Shaping a nanobody against a tail assembly chaperone

The target is a tail assembly chaperone, or possibly one domain of it: MSSKSIEDRKAALFARTSTPVLLQSAATLEALSSPTADQRMVRAWTFDEIERRVGKITLDEEPEFERVYDETDSYLAALVALRPQLAK

The starting binder is a nanobody of 123 residues: QVQLQESGGGLVQAGDSLRLSCAASGRFSSSYSMGWFRQAPGKEREFVAASDYKTFYADSVKGRFTISRNNAKNTVYLQMNSLKPEDTAVYYCVAAPWWTLGRGDPNRPFMYWGQGTQVTVSS

The site is a mostly helical surface with acidic, basic and aromatic side chains. Numbering is sequential along each chain, with no antibody scheme. All structures and binding changes here are computed, reflecting how a model judges each interface, and none is measured. The starting binder has no reliable pose and serves as the first best design so far.

1. The variant with Y32F in CDR1, Y53R in CDR2, and D105E and N107D in CDR3 is set against the start, and its predicted binding is inferior. It trades away two tyrosines and adds charges, but neither design docks convincingly, so contacts cannot explain the decline.

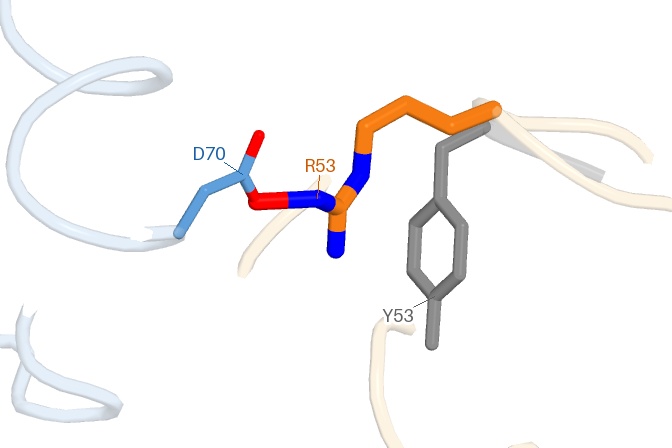
Y53R near target Asp70, with the old side chain gray, the new one orange and target residues blue. Only one of the repeated predictions is pictured each time, with dashes for its possible hydrogen bonds; the text goes by what most predictions agree on, which may be fewer bonds.

2. Together, S31Y, Y53T, W99Y and R108M are predicted to weaken binding. CDR1 gains an aromatic ring, CDR2 loses one, and CDR3 gives up a tryptophan and a positive charge. Again there is no dependable pose to interpret.

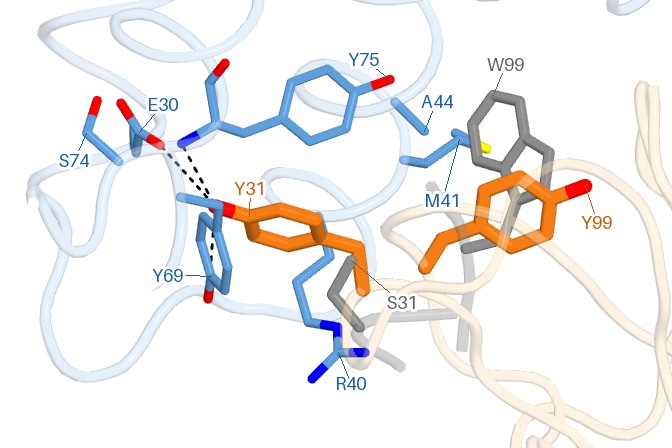
S31Y and W99Y near target Glu30, Arg40, Met41 and Tyr75.

3. Modelled binding after S31A and Y32F is on par with that of the start. Each mutation removes a hydroxyl from CDR1, and the pose remains uncertain. The starting sequence stays.

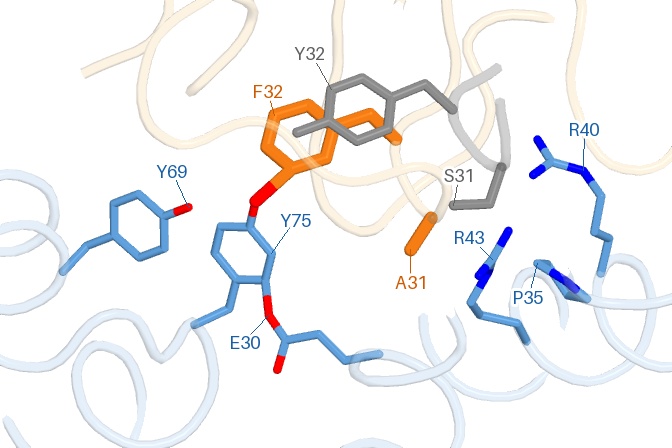
S31A and Y32F near target Glu30, Pro35, Arg43 and Tyr69.

4. W98F and F110L, both in CDR3, render the binder stickier in the prediction, and both are carried forward. A credible pose now appears. Binder Phe98 lies against target Arg43, Phe47, Tyr69 and Tyr75. Binder Leu110 meets target Phe65, Glu66 and Tyr69, and its backbone hydrogen-bonds to Glu66. The smaller hydrophobic side chains may fit this aromatic surface more easily, though their contributions cannot be separated.

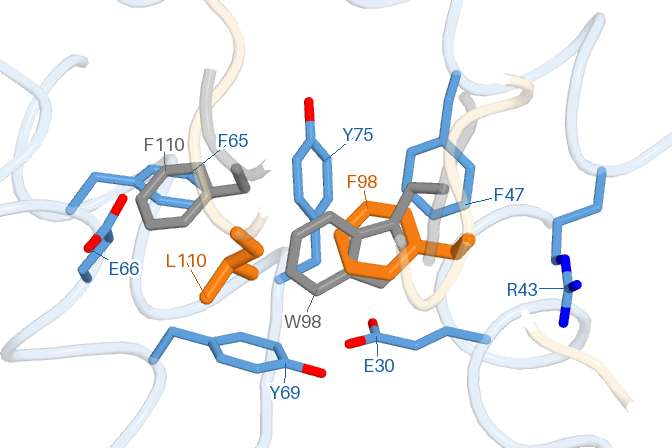
W98F and F110L among target Arg43, Phe47, Phe65, Glu66, Tyr69 and Tyr75.

5. Set against variant 4, the F98I and P109R variant shows inferior predicted binding. Binder Phe98 had nestled among target aromatics, and Pro109 against target Ile57 and Phe65; now the pose is unreliable. Isoleucine lacks a flat ring and arginine brings charge to a nonpolar contact, so either could be responsible.

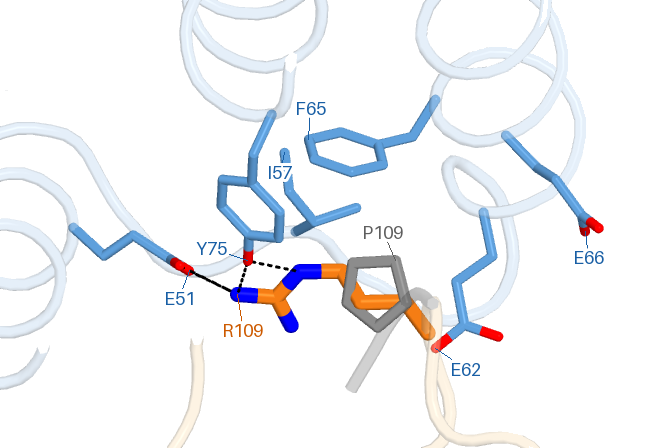
P109R near target Glu51, Ile57, Glu62 and Phe65.

6. D105Y, R108K and L110H are predicted to weaken binding greatly. Beforehand, binder Asp105 forms a salt bridge with target Lys56, Arg108 forms one with target Glu51, and Leu110 covers target Phe65 and Tyr69. Afterward, no pose can be trusted. Tyrosine cannot make a salt bridge, lysine offers fewer hydrogen bonds than arginine, and histidine may be too polar for leucine's place.

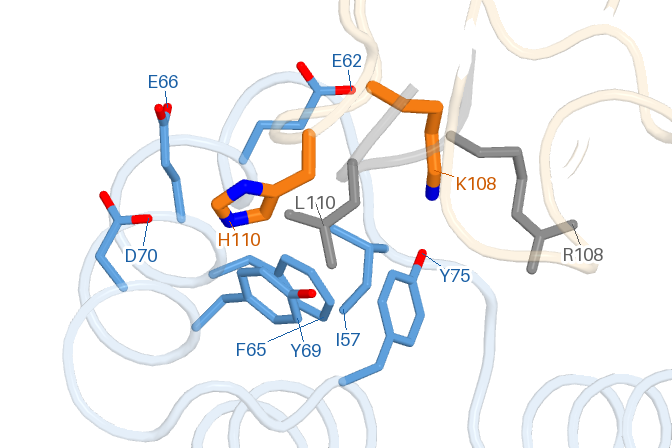
L110H and R108K near target Ile57, Glu62, Phe65 and Tyr69.

7. Computed binding after S30R, S31D, F98V and R103K is far worse than that of the best design so far. Binder Ser30 had grazed target Arg40, Ser31 had touched target Pro35 and hydrogen-bonded through its backbone to Arg43, and Arg103 had paired with target Asp48. The binder no longer docks clearly. Valine probably cannot fill the space of Phe98, and Arg30 may repel target Arg40.

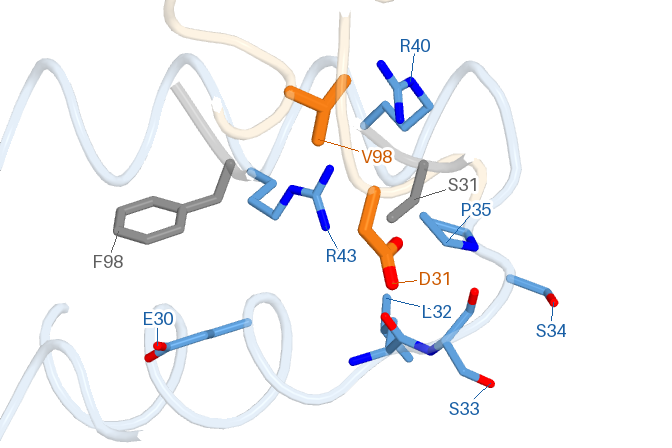
F98V and S31D near target Glu30, Pro35, Arg40 and Arg43.

8. R27L and N107R make the binder much less sticky in the model. In CDR1, Arg27 had formed a salt bridge with target Asp73, which leucine cannot do. In CDR3, Asn107 had only brushed target Lys56 and Glu62. The lost charge pair is a plausible cause, but the new pose is too uncertain to tell.

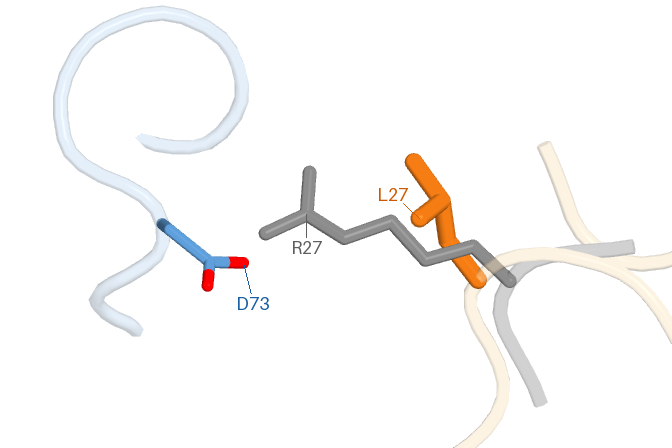
R27L beside target Asp73.

9. The S31R and P109V variant has inferior predicted binding to the best design so far. It replaces the serine beside target Pro35 and Arg43 and the proline on target Ile57 and Phe65, leaving no settled pose. Binder Arg31 may be repelled by Arg43, or valine may reshape CDR3 unfavorably.

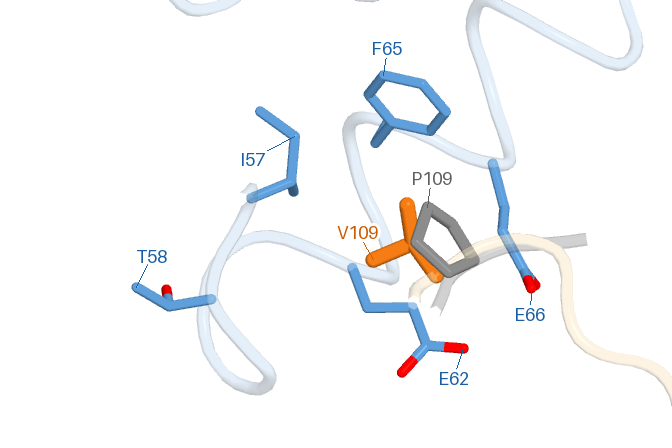
P109V near target Ile57, Thr58, Glu62 and Phe65.

10. P97F, G102R and P109A, all in CDR3, are predicted to strengthen binding and are kept. The pose shifts. Where binder Pro97 had scarcely reached target Arg43, Phe97 packs against target Phe65, Tyr69 and Tyr75. Gly102 had no stable contact, whereas Arg102 pairs with target Asp48, despite nearby Lys10. Ala109 retains proline's contact with target Ile57, leaves Phe65, and adds Thr58, Leu59 and Glu62.

Elsewhere, binder Tyr53 gains a hydrogen bond to target Trp45, while Phe98 leaves target Tyr75 and Leu110 leaves Tyr69. The new ring and charge pair probably outweigh those losses.

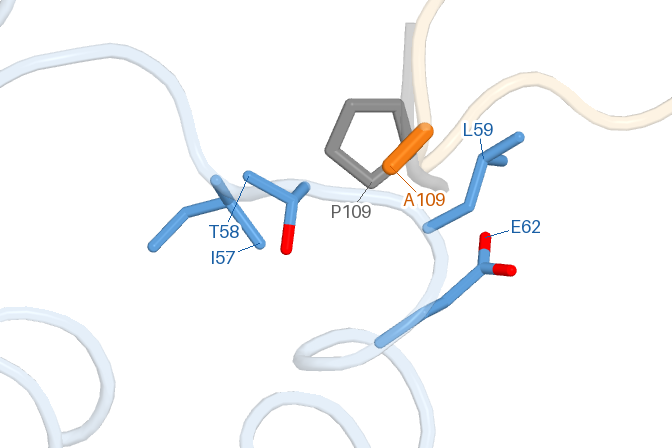
P109A beside target Ile57, Thr58, Leu59 and Glu62.

11. Predicted binding after R27Y, F98L, R103T and Y112F is far worse than that of variant 10, and the pose becomes doubtful. Binder Arg27 had paired with target Asp70 and Asp73, and Arg103 with target Asp48 and Glu51; neutral replacements cannot. Also removed are the Phe98 ring on target Arg43 and Phe47 and the hydroxyl of Tyr112, a residue that had hydrogen-bonded to target Glu66.

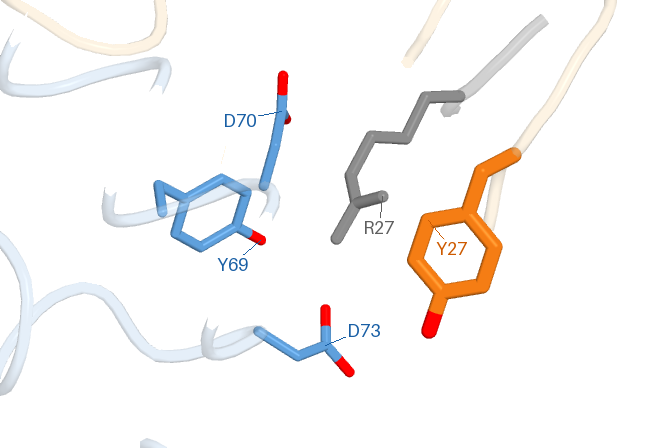
R27Y near target Tyr69, Asp70 and Asp73.

12. F97Y and R108S leave the binder much less sticky in the prediction. Binder Tyr97 keeps target Tyr69 and Tyr75 but loses Phe65. Ser108 hydrogen-bonds to target Glu62, giving up arginine's salt bridge with Glu51. Binder Asp105 also parts from target Lys56, and Ala109 from Ile57 and Thr58, although its backbone now bonds to Glu62. The new hydrogen bonds apparently cannot repay the lost packing and charge pairs.

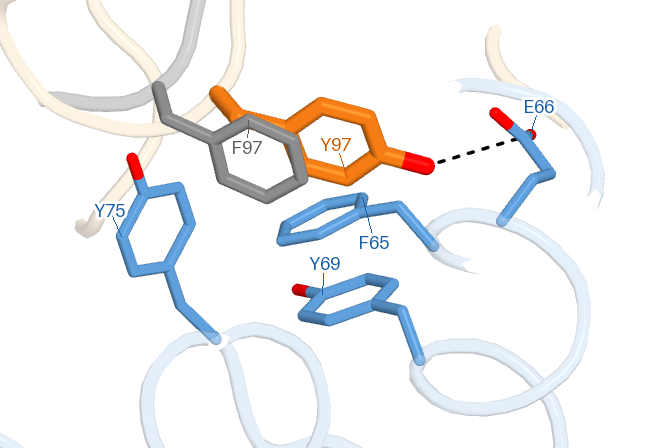
F97Y among target Phe65, Glu66, Tyr69 and Tyr75.

13. The variant with F97P, F98W, W99G and A109P is far inferior in predicted binding to the best design so far. Positions 97, 98 and 109 revert to their starting residues, and binder Trp99, which had rested on target Ala44, Phe47 and Tyr75, loses its side chain. No clear pose survives, perhaps because so much CDR3 packing changes at once.

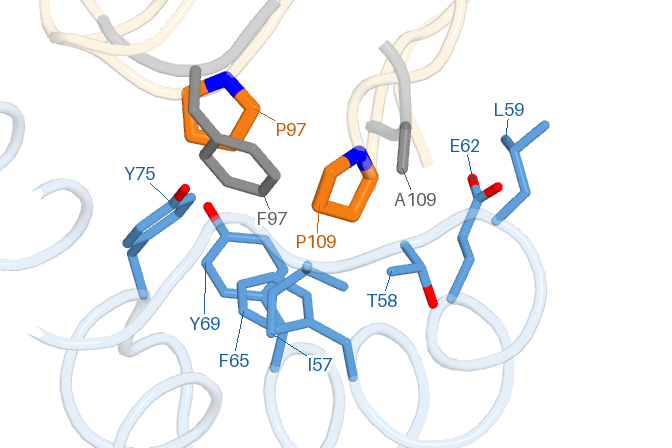
A109P and F97P near target Ile57, Leu59, Phe65 and Tyr75.

14. Y53W, R103E, R108G and M111F are predicted to weaken binding. Binder Trp53 keeps tyrosine's packing on target Arg40, Met41 and Ala44 but loses the hydrogen bond to Trp45. Glu103 puts a negative charge beside target Asp48, where arginine had paired with Asp48 and Glu51. Gly108 also forfeits a bridge to Glu51, and Phe111 loses methionine's faint contact with target Glu62. The charge mismatch is the likeliest explanation.

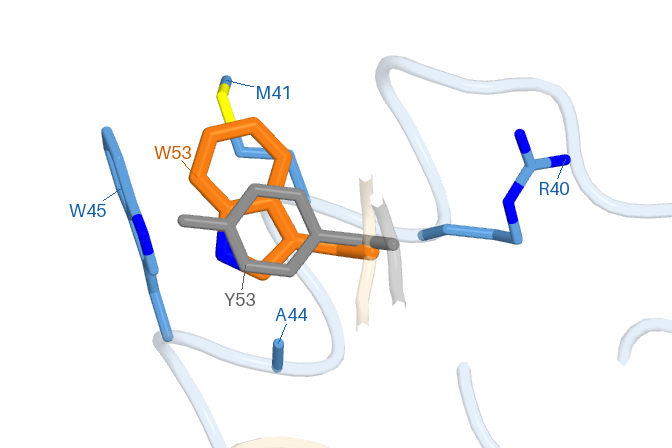
Y53W against target Arg40, Met41, Ala44 and Trp45.

15. Modelled binding after S31L and S33D in CDR1 is better than that of the best design so far, and both are retained. Binder Ser31 had only skimmed target Arg43, whereas Leu31 packs against Glu30, Arg43 and Phe47. Asp33, like the serine before it, has no consistent contact. Binder Ser29 and Tyr32 now engage target Tyr69, although Arg102 loses its bridge to target Asp48, Phe98 leaves Phe47, and Tyr53 no longer bonds to Trp45. Broader CDR1 packing may explain the gain.

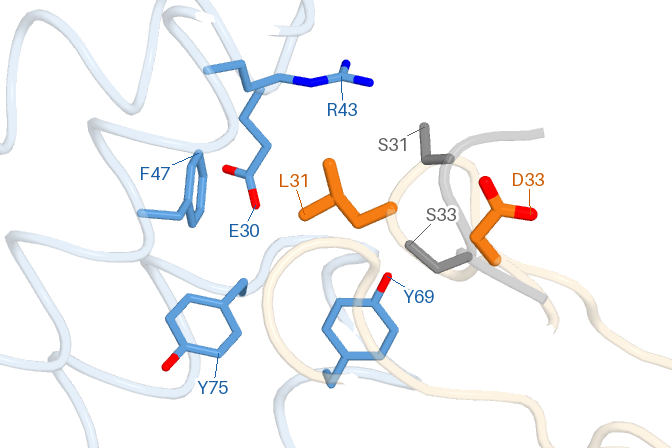
S31L and S33D near target Glu30, Arg43, Phe47 and Tyr69.

16. S29N, T55P, W99G and M111Q render the binder stickier than variant 15 in the prediction, and all are kept. Binder Asn29 preserves serine's hydrogen bond to target Tyr69, without its packing. Position 55 in CDR2 still makes no steady contact, and position 111 still just brushes target Glu62. Gly99 abandons tryptophan's contacts with target Phe47 and Tyr75, while binder Phe98 regains Phe47 and the Ser30 backbone bonds to target Arg43.

Removing bulk may let the loops settle, but the contacts do not fully explain the gain. W99G also appears in variant 13, whose decline may therefore owe more to the reversions.

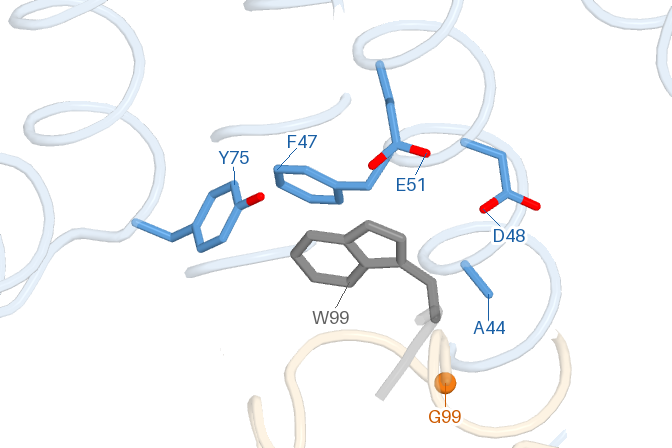
W99G near target Ala44, Phe47, Asp48 and Tyr75.

Variant 16 is the best overall, with a confidently modelled interface and far better predicted binding than the start: QVQLQESGGGLVQAGDSLRLSCAASGRFNSLYDMGWFRQAPGKEREFVAASDYKPFYADSVKGRFTISRNNAKNTVYLQMNSLKPEDTAVYYCVAAFFGTLRRGDPNRALQYWGQGTQVTVSS

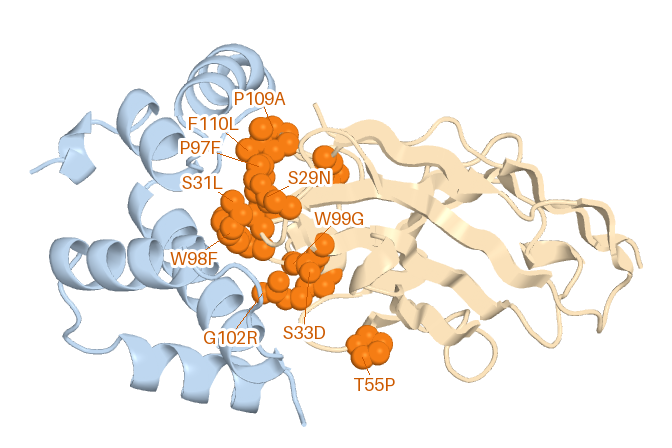
The final complex, with the target pale blue, the binder pale orange and side chains that differ from the start as orange spheres.

What does this target want? No mutation is tested alone, so each preference is an inference. The predictions favor a hydrophobic CDR3, with Phe97 on target Tyr69 and Tyr75, Phe98 on Arg43, Phe47 and Tyr75, a small Ala109 against Thr58, Leu59 and Glu62, and Leu110 on Ile57 and Phe65. Binder Leu31 adds packing on target Glu30, and Tyr53 on Arg40, Met41 and Ala44.

Around this core they favor complementary charges. Binder Arg27 faces target Asp70 and Asp73, and Arg102, Arg103 and Arg108 address the acidic pair Asp48 and Glu51. In the final model, binder Asp33 also pairs with target Arg40, while Asn29 and Tyr112 hydrogen-bond to target Tyr69 and Glu66.

The predictions argue against replacing the arginines at 27, 103 and 108, placing an acid near target Asp48, or exchanging Phe98 for an aliphatic residue or tryptophan. They also discourage arginine or valine at 109, and suggest that position 99 needs no large side chain.